Engineer: How does an antibody hold a mostly helical surface where acidic side chains sit among hydrophobic ones? Burying a carboxylate costs hydration unless a polar partner compensates. Our target is a DUF1330 domain-containing protein from Actinomycetes.

Target sequence: MAKGYWVSVYPAISGPERLTAYDKLAGAAVQAGGGRVLSVGGRVVAHEAGITQRVVLIEFDSFEQAVAAYESEAYQKALVALPDSFERDFRIVEGVERDFRIIGGVY

Starting antibody Fv: VH: EVQLVESGGGLVQPDGSLRLSCAVSGYKVKHIASLNWIRQTPGKGLEWVASVDSNGKKTYNPSVKGRITISRDGSKNTFYLQMNSLRAEDTAVYYCAKGSVLLLGLDFGVWGQGTLVTVSS VL: DIQLTQSPSSLSASVGDRVTITCRASKSISKDGKNYLNWYQQKPGRAPKLLIYAASNLQSGVPSRFSGSGSGTHFTLTISSLQPEDFATYYCQQGLETPYTFGQGTKVEIK

The two are predicted to dock like this:
């Protein structure tokens, strides 16, 4: 079954400490929703239109589980703590089917 | 827990205007996957009227297109239905509802208690 | 537009009865193995309440005596053992494409 992913890119903003309450609540909500954190606050190299701001990557066992985790009561409560000035580029994406072949033809 | 409360219903003359409000508690309107208005009449039953998603995309039932507008106000944690050029057939109980896009389809998981709009003829 | 037709329009039943309500769509509302059909219960003076989403998934807090099945254009809601609180009107709704539409309702009355 293809995995589901949260991909979240934060804006260029001051005051990262303003995320502390959100981060605590969101971490608990992601774990409850079955998410596995792949990256949070790691180094970023940006090219072209990319920016060097915070990126969060979270893996779920399916696309449907990733969607359900976002809509969950726990995550929606965490979002109340996210300041409105932190308008993220937040995407939920379906991964490829797990196999040993290279994904061909479309990049 | 999420709660939705409608207000703004009442008696209105034909060709008049009315704005319905749905106050949301527990969640932020900007993050809810789907915010909806559904109306109910004895003759037509339940009828979906309009939706707005968390990206701000608005969709309307063709039966009300051009007369009705859905909008959100994040500062008041409220979304609205602006109704213009009202007709007798717009008389209904209007519900606001939170929708989910689980399995890529729209369902209506949480409803307000409804507000009556009466268009006198 | 996708029209939904429910059968029967009304029925009378006794507590403990097994009740089956059908919903027929004017075109398939199944896509990629997913069924875009939801079921609601409504009591007089109250808002509808979601019972079943995506044809067969029980909404949280809904008793297990409710179940849904079907695919394509034909769907069923089943109440395995009718209880006094189950006398209500039931609606199906398609969530596949706009305008989203509801069935005309099935009224379940006490016999």

Analyst: Every structure here is computed, and every binding change reflects how a model rates the predicted interface, not a measurement. Numbering is sequential along each chain. Binder residues carry VH or VL, and unprefixed residues are the target's.

Engineer: What does VH Gly26Val, in CDR-H1, do?

Analyst: It ranks about level with the start and is not kept. Glycine only grazes Val80, and valine merely adds a brush with Lys77, while VH Lys28 stops packing on Leu79. This position seems too peripheral for the extra carbon to help.

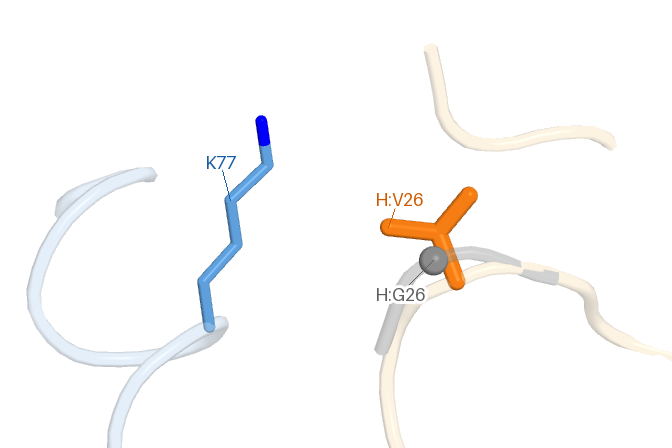
VH Gly26Val near Lys77, with the old side chain gray, the new one orange and target residues blue. In every panel, a dashed line is a polar contact in that particular model; the description keeps to bonds found in a majority of the models.

Engineer: And VH Leu103Tyr, in CDR-H3?

Analyst: Computed binding goes up, making this the running best. Both side chains pack against Glu64, and VH Lys28 again loses Leu79. A ring with a polar tip may suit an acidic neighbor better than leucine does, but no new contact explains the gain.

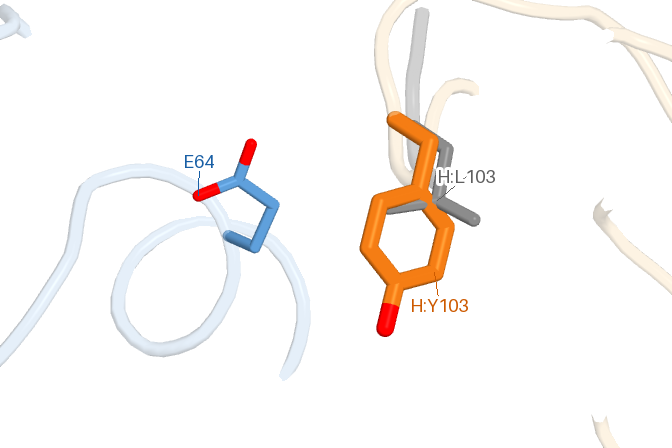
VH Leu103Tyr beside Glu64.

Engineer: What about VH Tyr27Ser + Leu102Tyr?

Analyst: That mutant ranks far lower, and the model cannot place it reliably. In the running best, VH Tyr27 rests on Gln76, and VH Leu102 on Glu64, Val67 and Ala68. Removing one ring could cost packing, and adding the other could crowd the helix; the pair cannot tell us which.

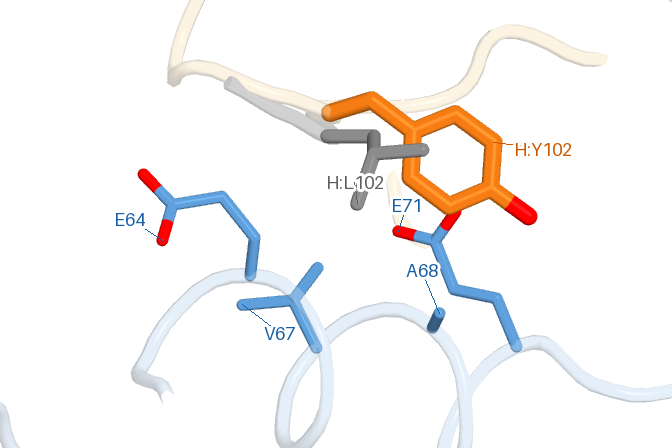
VH Leu102Tyr with Glu64, Val67, Ala68 and Glu71.

Engineer: How does VH Val101Phe + Leu102Val fare?

Analyst: The prediction hardly moves, so the running best stays. VH residue 101 still hydrogen-bonds to Glu71 through its backbone, which needs no particular side chain. VH Val102 reaches only Ala68, and VH Tyr103 loses its packing on Glu64. Those contacts appear dispensable, unless the phenylalanine somehow compensates.

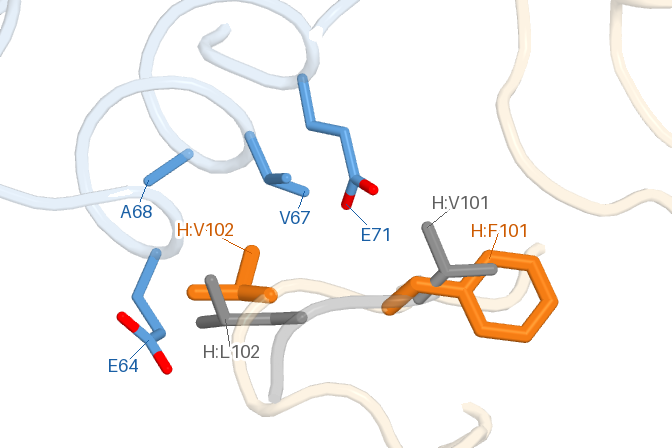
VH Val101Phe + Leu102Val with Glu64, Val67, Ala68 and Glu71.

Engineer: Take VH Gly26Ala + His31Val + Ser100Leu + Leu102Ile.

Analyst: It underperforms badly in silico, with no dependable docking. VH His31 had packed on Leu79 and made a backbone hydrogen bond to Gln76, while VH Ser100 hydrogen-bonded to Glu71. Leucine has no hydroxyl to offer that carboxylate, a plausible cost, though the accompanying changes could matter as much.

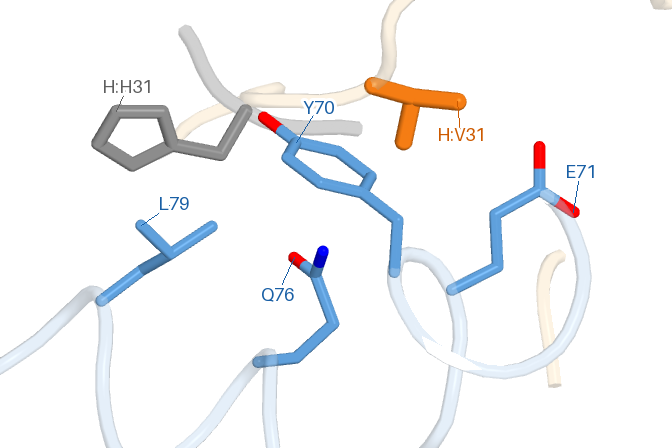
VH His31Val with Tyr70, Glu71, Gln76 and Leu79.

Engineer: What happens with VH Lys28Pro + Lys30Tyr + Ser100Asn + VL Lys34Tyr?

Analyst: Computed binding drops sharply, and the arrangement becomes uncertain. VH Lys28 had formed a salt bridge with Asp84 and hydrogen bonds to the backbone of Val80 and Leu82. VH Lys30 lay near Asp84 and Glu87, and VL Lys34, in CDR-L1, paired with Glu64. Stripping these positive charges from an acidic interface probably hurts, but the VH Ser100 hydroxyl disappears too.

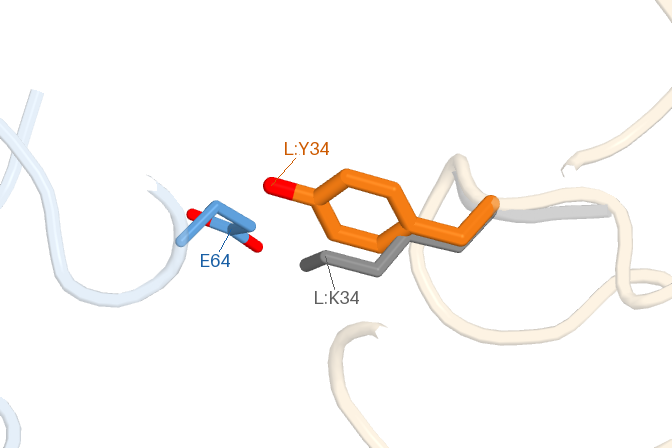
VL Lys34Tyr beside Glu64, with the mutant superimposed on the earlier design's pose.

Engineer: And VH Ile32Val + Ser100Gly + Tyr103Trp + Leu104Val?

Analyst: It comes out far behind in the prediction, without a trustworthy pose. Glycine cannot replace the serine's hydrogen bond to Glu71, tryptophan adds bulk where tyrosine met Glu64, and valine shortens the side chain that lay on Phe63. VH Ile32 had only skimmed Gln76. No single cause can be separated out.

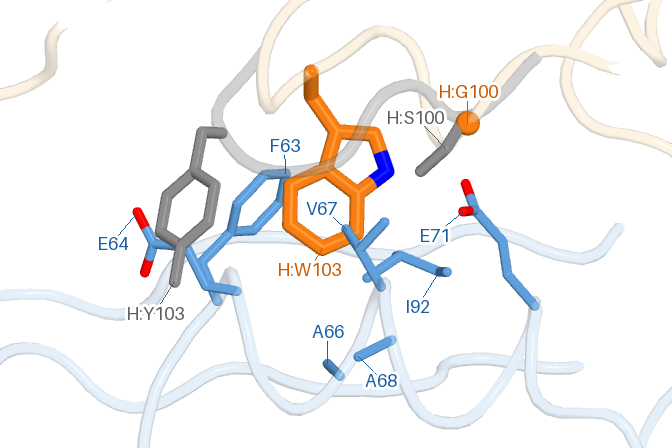
VH Ser100Gly + Tyr103Trp near Phe63, Glu64, Val67 and Glu71, superimposed on the earlier design's pose.

Engineer: What does VH Ser100Asn do alone?

Analyst: It is predicted to bind worse. The hydrogen bond to Glu71 fades to a glancing contact, VH Leu102 now packs on that glutamate, and VH Leu104 leaves Phe63. Asparagine can donate hydrogen bonds, so the serine's short reach and geometry probably matter more than polarity alone. That fits the earlier mutants replacing it.

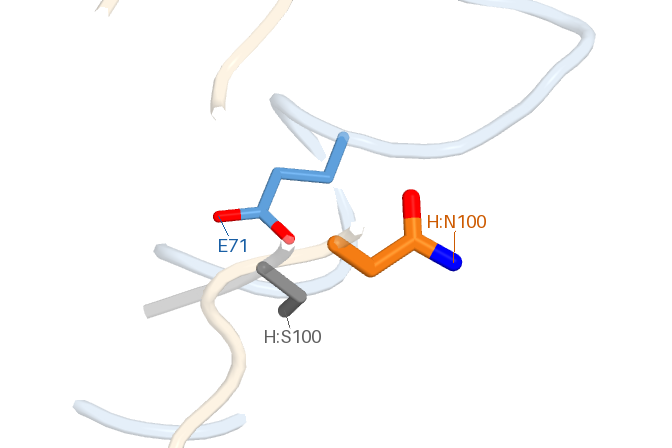
VH Ser100Asn beside Glu71.

Engineer: How about VH His31Tyr + Gly56Arg?

Analyst: This pair outperforms the running best in silico and replaces it. Tyrosine keeps the histidine's backbone bond to Gln76 and its packing on Leu79. In CDR-H2, where glycine made no lasting contact, the long, positive arginine forms a salt bridge with Glu87. That is the visible gain, although neither change is isolated here.

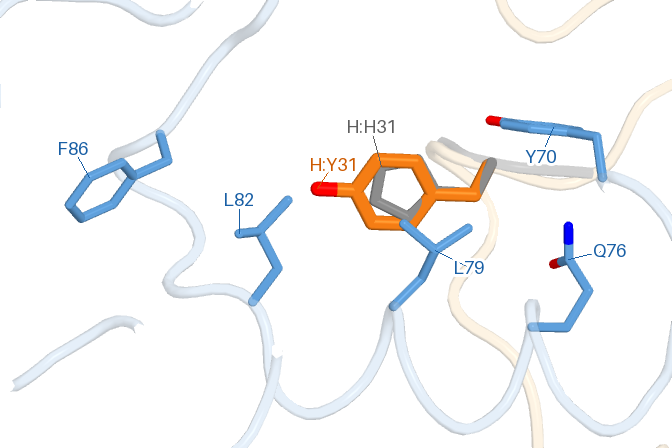
VH His31Tyr with Tyr70, Gln76, Leu79, Leu82 and Phe86.

Engineer: What follows from VH Tyr31Trp + Ile32Thr + Arg56Phe + Tyr103Trp?

Analyst: A steep fall in computed binding, with no clear placement on the target. Phenylalanine cannot form the salt bridge to Glu87, and the tryptophans may be too large where tyrosines met Leu79 and Glu64. Threonine alters only a marginal contact with Gln76. These remain suspicions, since everything changes together.

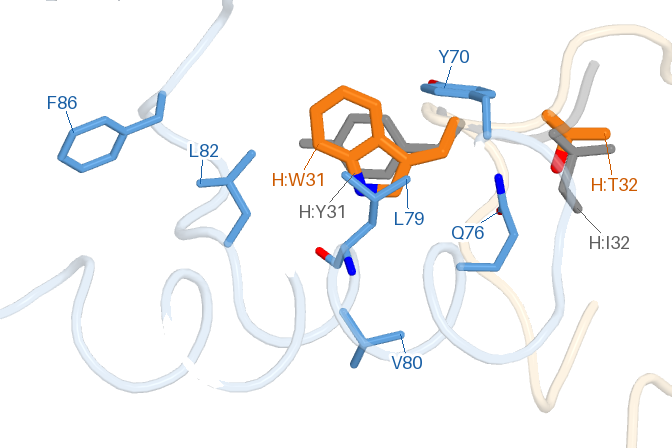
VH Tyr31Trp + Ile32Thr near Tyr70, Gln76, Leu79 and Phe86, superimposed on the earlier design's pose.

Engineer: And VH Leu102Phe by itself?

Analyst: It ranks lower. Leucine and phenylalanine both pack on Ala68, so the contacts do not explain the drop. A rigid ring may fit awkwardly against this helix, which would also agree with the tyrosine mutant.

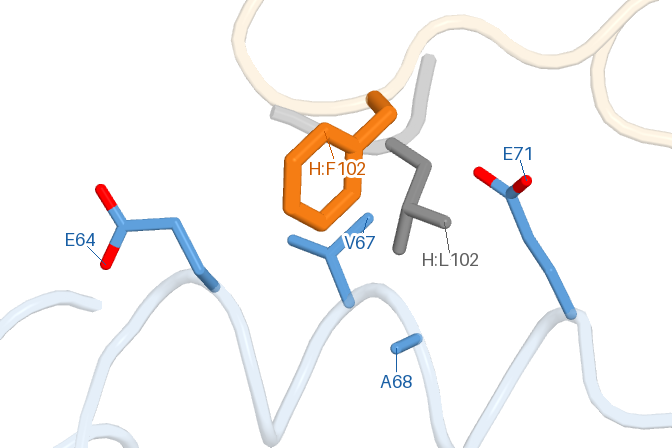
VH Leu102Phe with Glu64, Val67, Ala68 and Glu71.

Engineer: What about VH Leu104Lys?

Analyst: Computed binding is essentially unchanged, and the change is not kept. The leucine's packing on Phe63 goes, and lysine finds no stable partner. That hydrophobic contact seems to contribute little here.

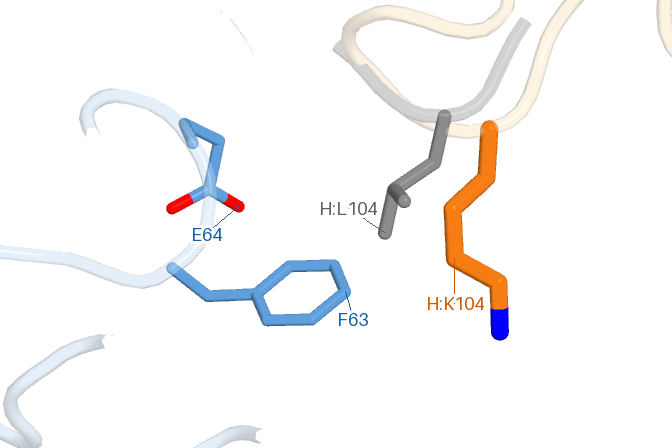
VH Leu104Lys near Phe63 and Glu64.

Engineer: How does VH Tyr27Ile + Leu102Met compare?

Analyst: It is predicted to bind much worse, and its position is unresolved. The side chains that packed on Gln76 and Ala68 are both replaced. Both mutants lacking VH Tyr27 fall heavily, suggesting its ring matters, but each also alters VH Leu102.

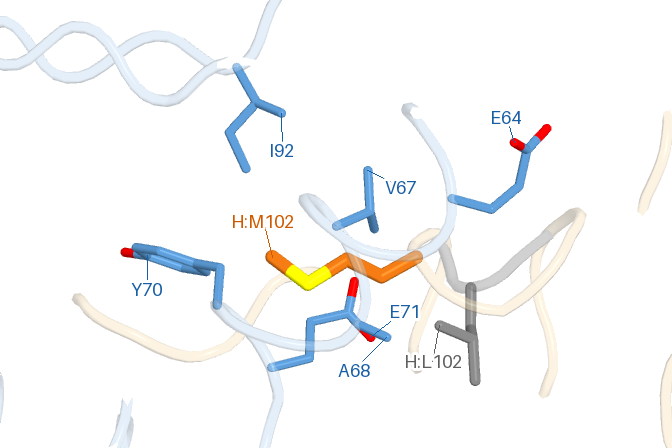
VH Leu102Met near Val67, Ala68 and Glu71, superimposed on the earlier design's pose.

Engineer: Consider VH Tyr31His + Arg56Gly + VL Lys31Tyr + Asp32Asn.

Analyst: The mutant ranks far below the running best. Histidine preserves the contacts with Gln76 and Leu79, and neither VL position engages the target steadily, before or after. The evident loss is the salt bridge from VH Arg56 to Glu87, though indirect effects of the other changes are possible.

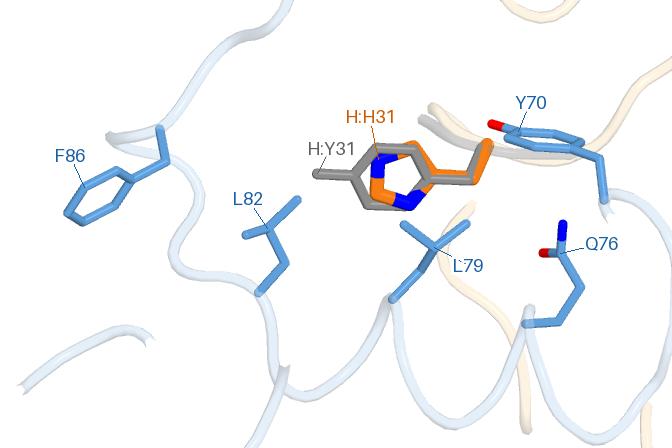
VH Tyr31His with Tyr70, Gln76, Leu79, Leu82 and Phe86.

Engineer: And VH Arg56Gly + VL Lys34Arg?

Analyst: Computed binding goes down a long way. VL Arg34 maintains the salt bridge with Glu64, whereas VH Gly56 again gives up Glu87. That shared loss points to VH Arg56 as an important anchor, although it is never removed alone.

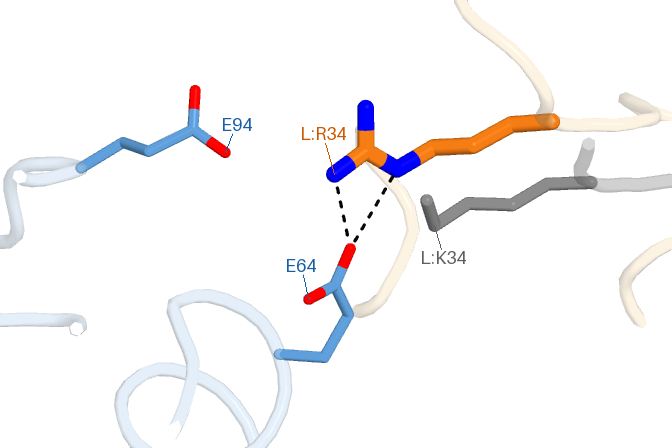
VL Lys34Arg with Glu64 and Glu94.

Engineer: What does VH Ala33Ser + Leu102Ala + Leu104Lys + Gly109Asp give?

Analyst: It comes out ahead in the prediction and becomes the running best. VH Ser33, in CDR-H1, keeps the alanine's packing on Glu71 and adds a hydrogen bond. VH Lys104 trades Phe63 for a salt bridge with the same glutamate. VH Ala102 lets go of Ala68, and VH residue 109 has no steady contact either way. Elsewhere, VH Lys30 now bonds to Glu87 and the Phe86 backbone, and the VH Tyr31 backbone bonds to Tyr70.

The lysine alone made no difference, so its new bridge appears to depend on its companions. Perhaps the smaller alanine lets CDR-H3 resettle, but no individual change can take the credit.

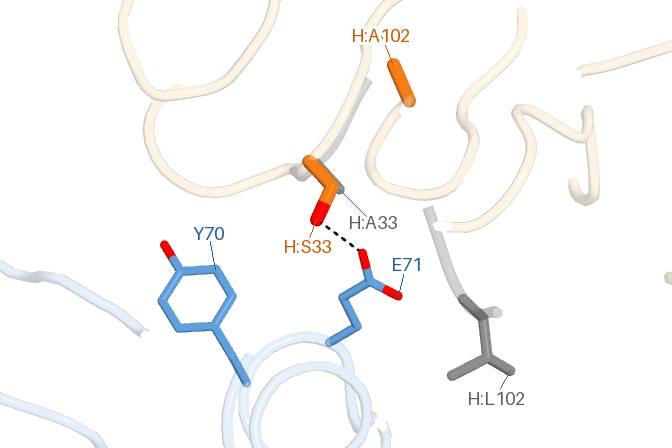
VH Ala33Ser + Leu102Ala with Tyr70 and Glu71, the previous binder superimposed on this mutant's pose.

Engineer: Which design is best overall?

Analyst: That one, which ranks far above the start and has a confidently predicted interface. It carries VH His31Tyr + Ala33Ser + Gly56Arg + Leu102Ala + Leu103Tyr + Leu104Lys + Gly109Asp, with VL unchanged.

Final sequence: VH: EVQLVESGGGLVQPDGSLRLSCAVSGYKVKYISSLNWIRQTPGKGLEWVASVDSNRKKTYNPSVKGRITISRDGSKNTFYLQMNSLRAEDTAVYYCAKGSVAYKGLDFDVWGQGTLVTVSS VL: DIQLTQSPSSLSASVGDRVTITCRASKSISKDGKNYLNWYQQKPGRAPKLLIYAASNLQSGVPSRFSGSGSGTHFTLTISSLQPEDFATYYCQQGLETPYTFGQGTKVEIK

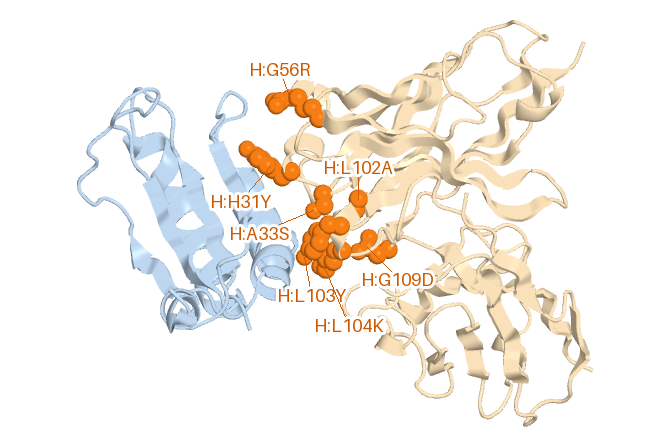
The whole final complex, with the target pale blue, the binder pale orange and side chains that differ from the start as orange spheres.

Engineer: So what does this target want from a binder?

Analyst: The predictions favor positive side chains facing its acids: VH Lys28 at Asp84, VH Lys30 and Arg56 at Glu87, VH Lys104 at Glu71, and VL Lys34 at Glu64. Glu71 also takes hydrogen bonds from the small hydroxyl of VH Ser33 and the backbone of VH Val101. Tyrosines supply the packing, with VH Tyr27 on Glu73 and Gln76, VH Tyr31 on Leu79, and VH Tyr103 now on Phe63 and Val67.

They favor keeping VH Ser100, even though its bond to Glu71 is not among the final contacts, and they tolerate a small residue at VH 102 but disfavor a ring there. On evidence from combined changes only, they also argue against removing VH Tyr27, VH Arg56 or the interface lysines, and against enlarging the tyrosines to tryptophan.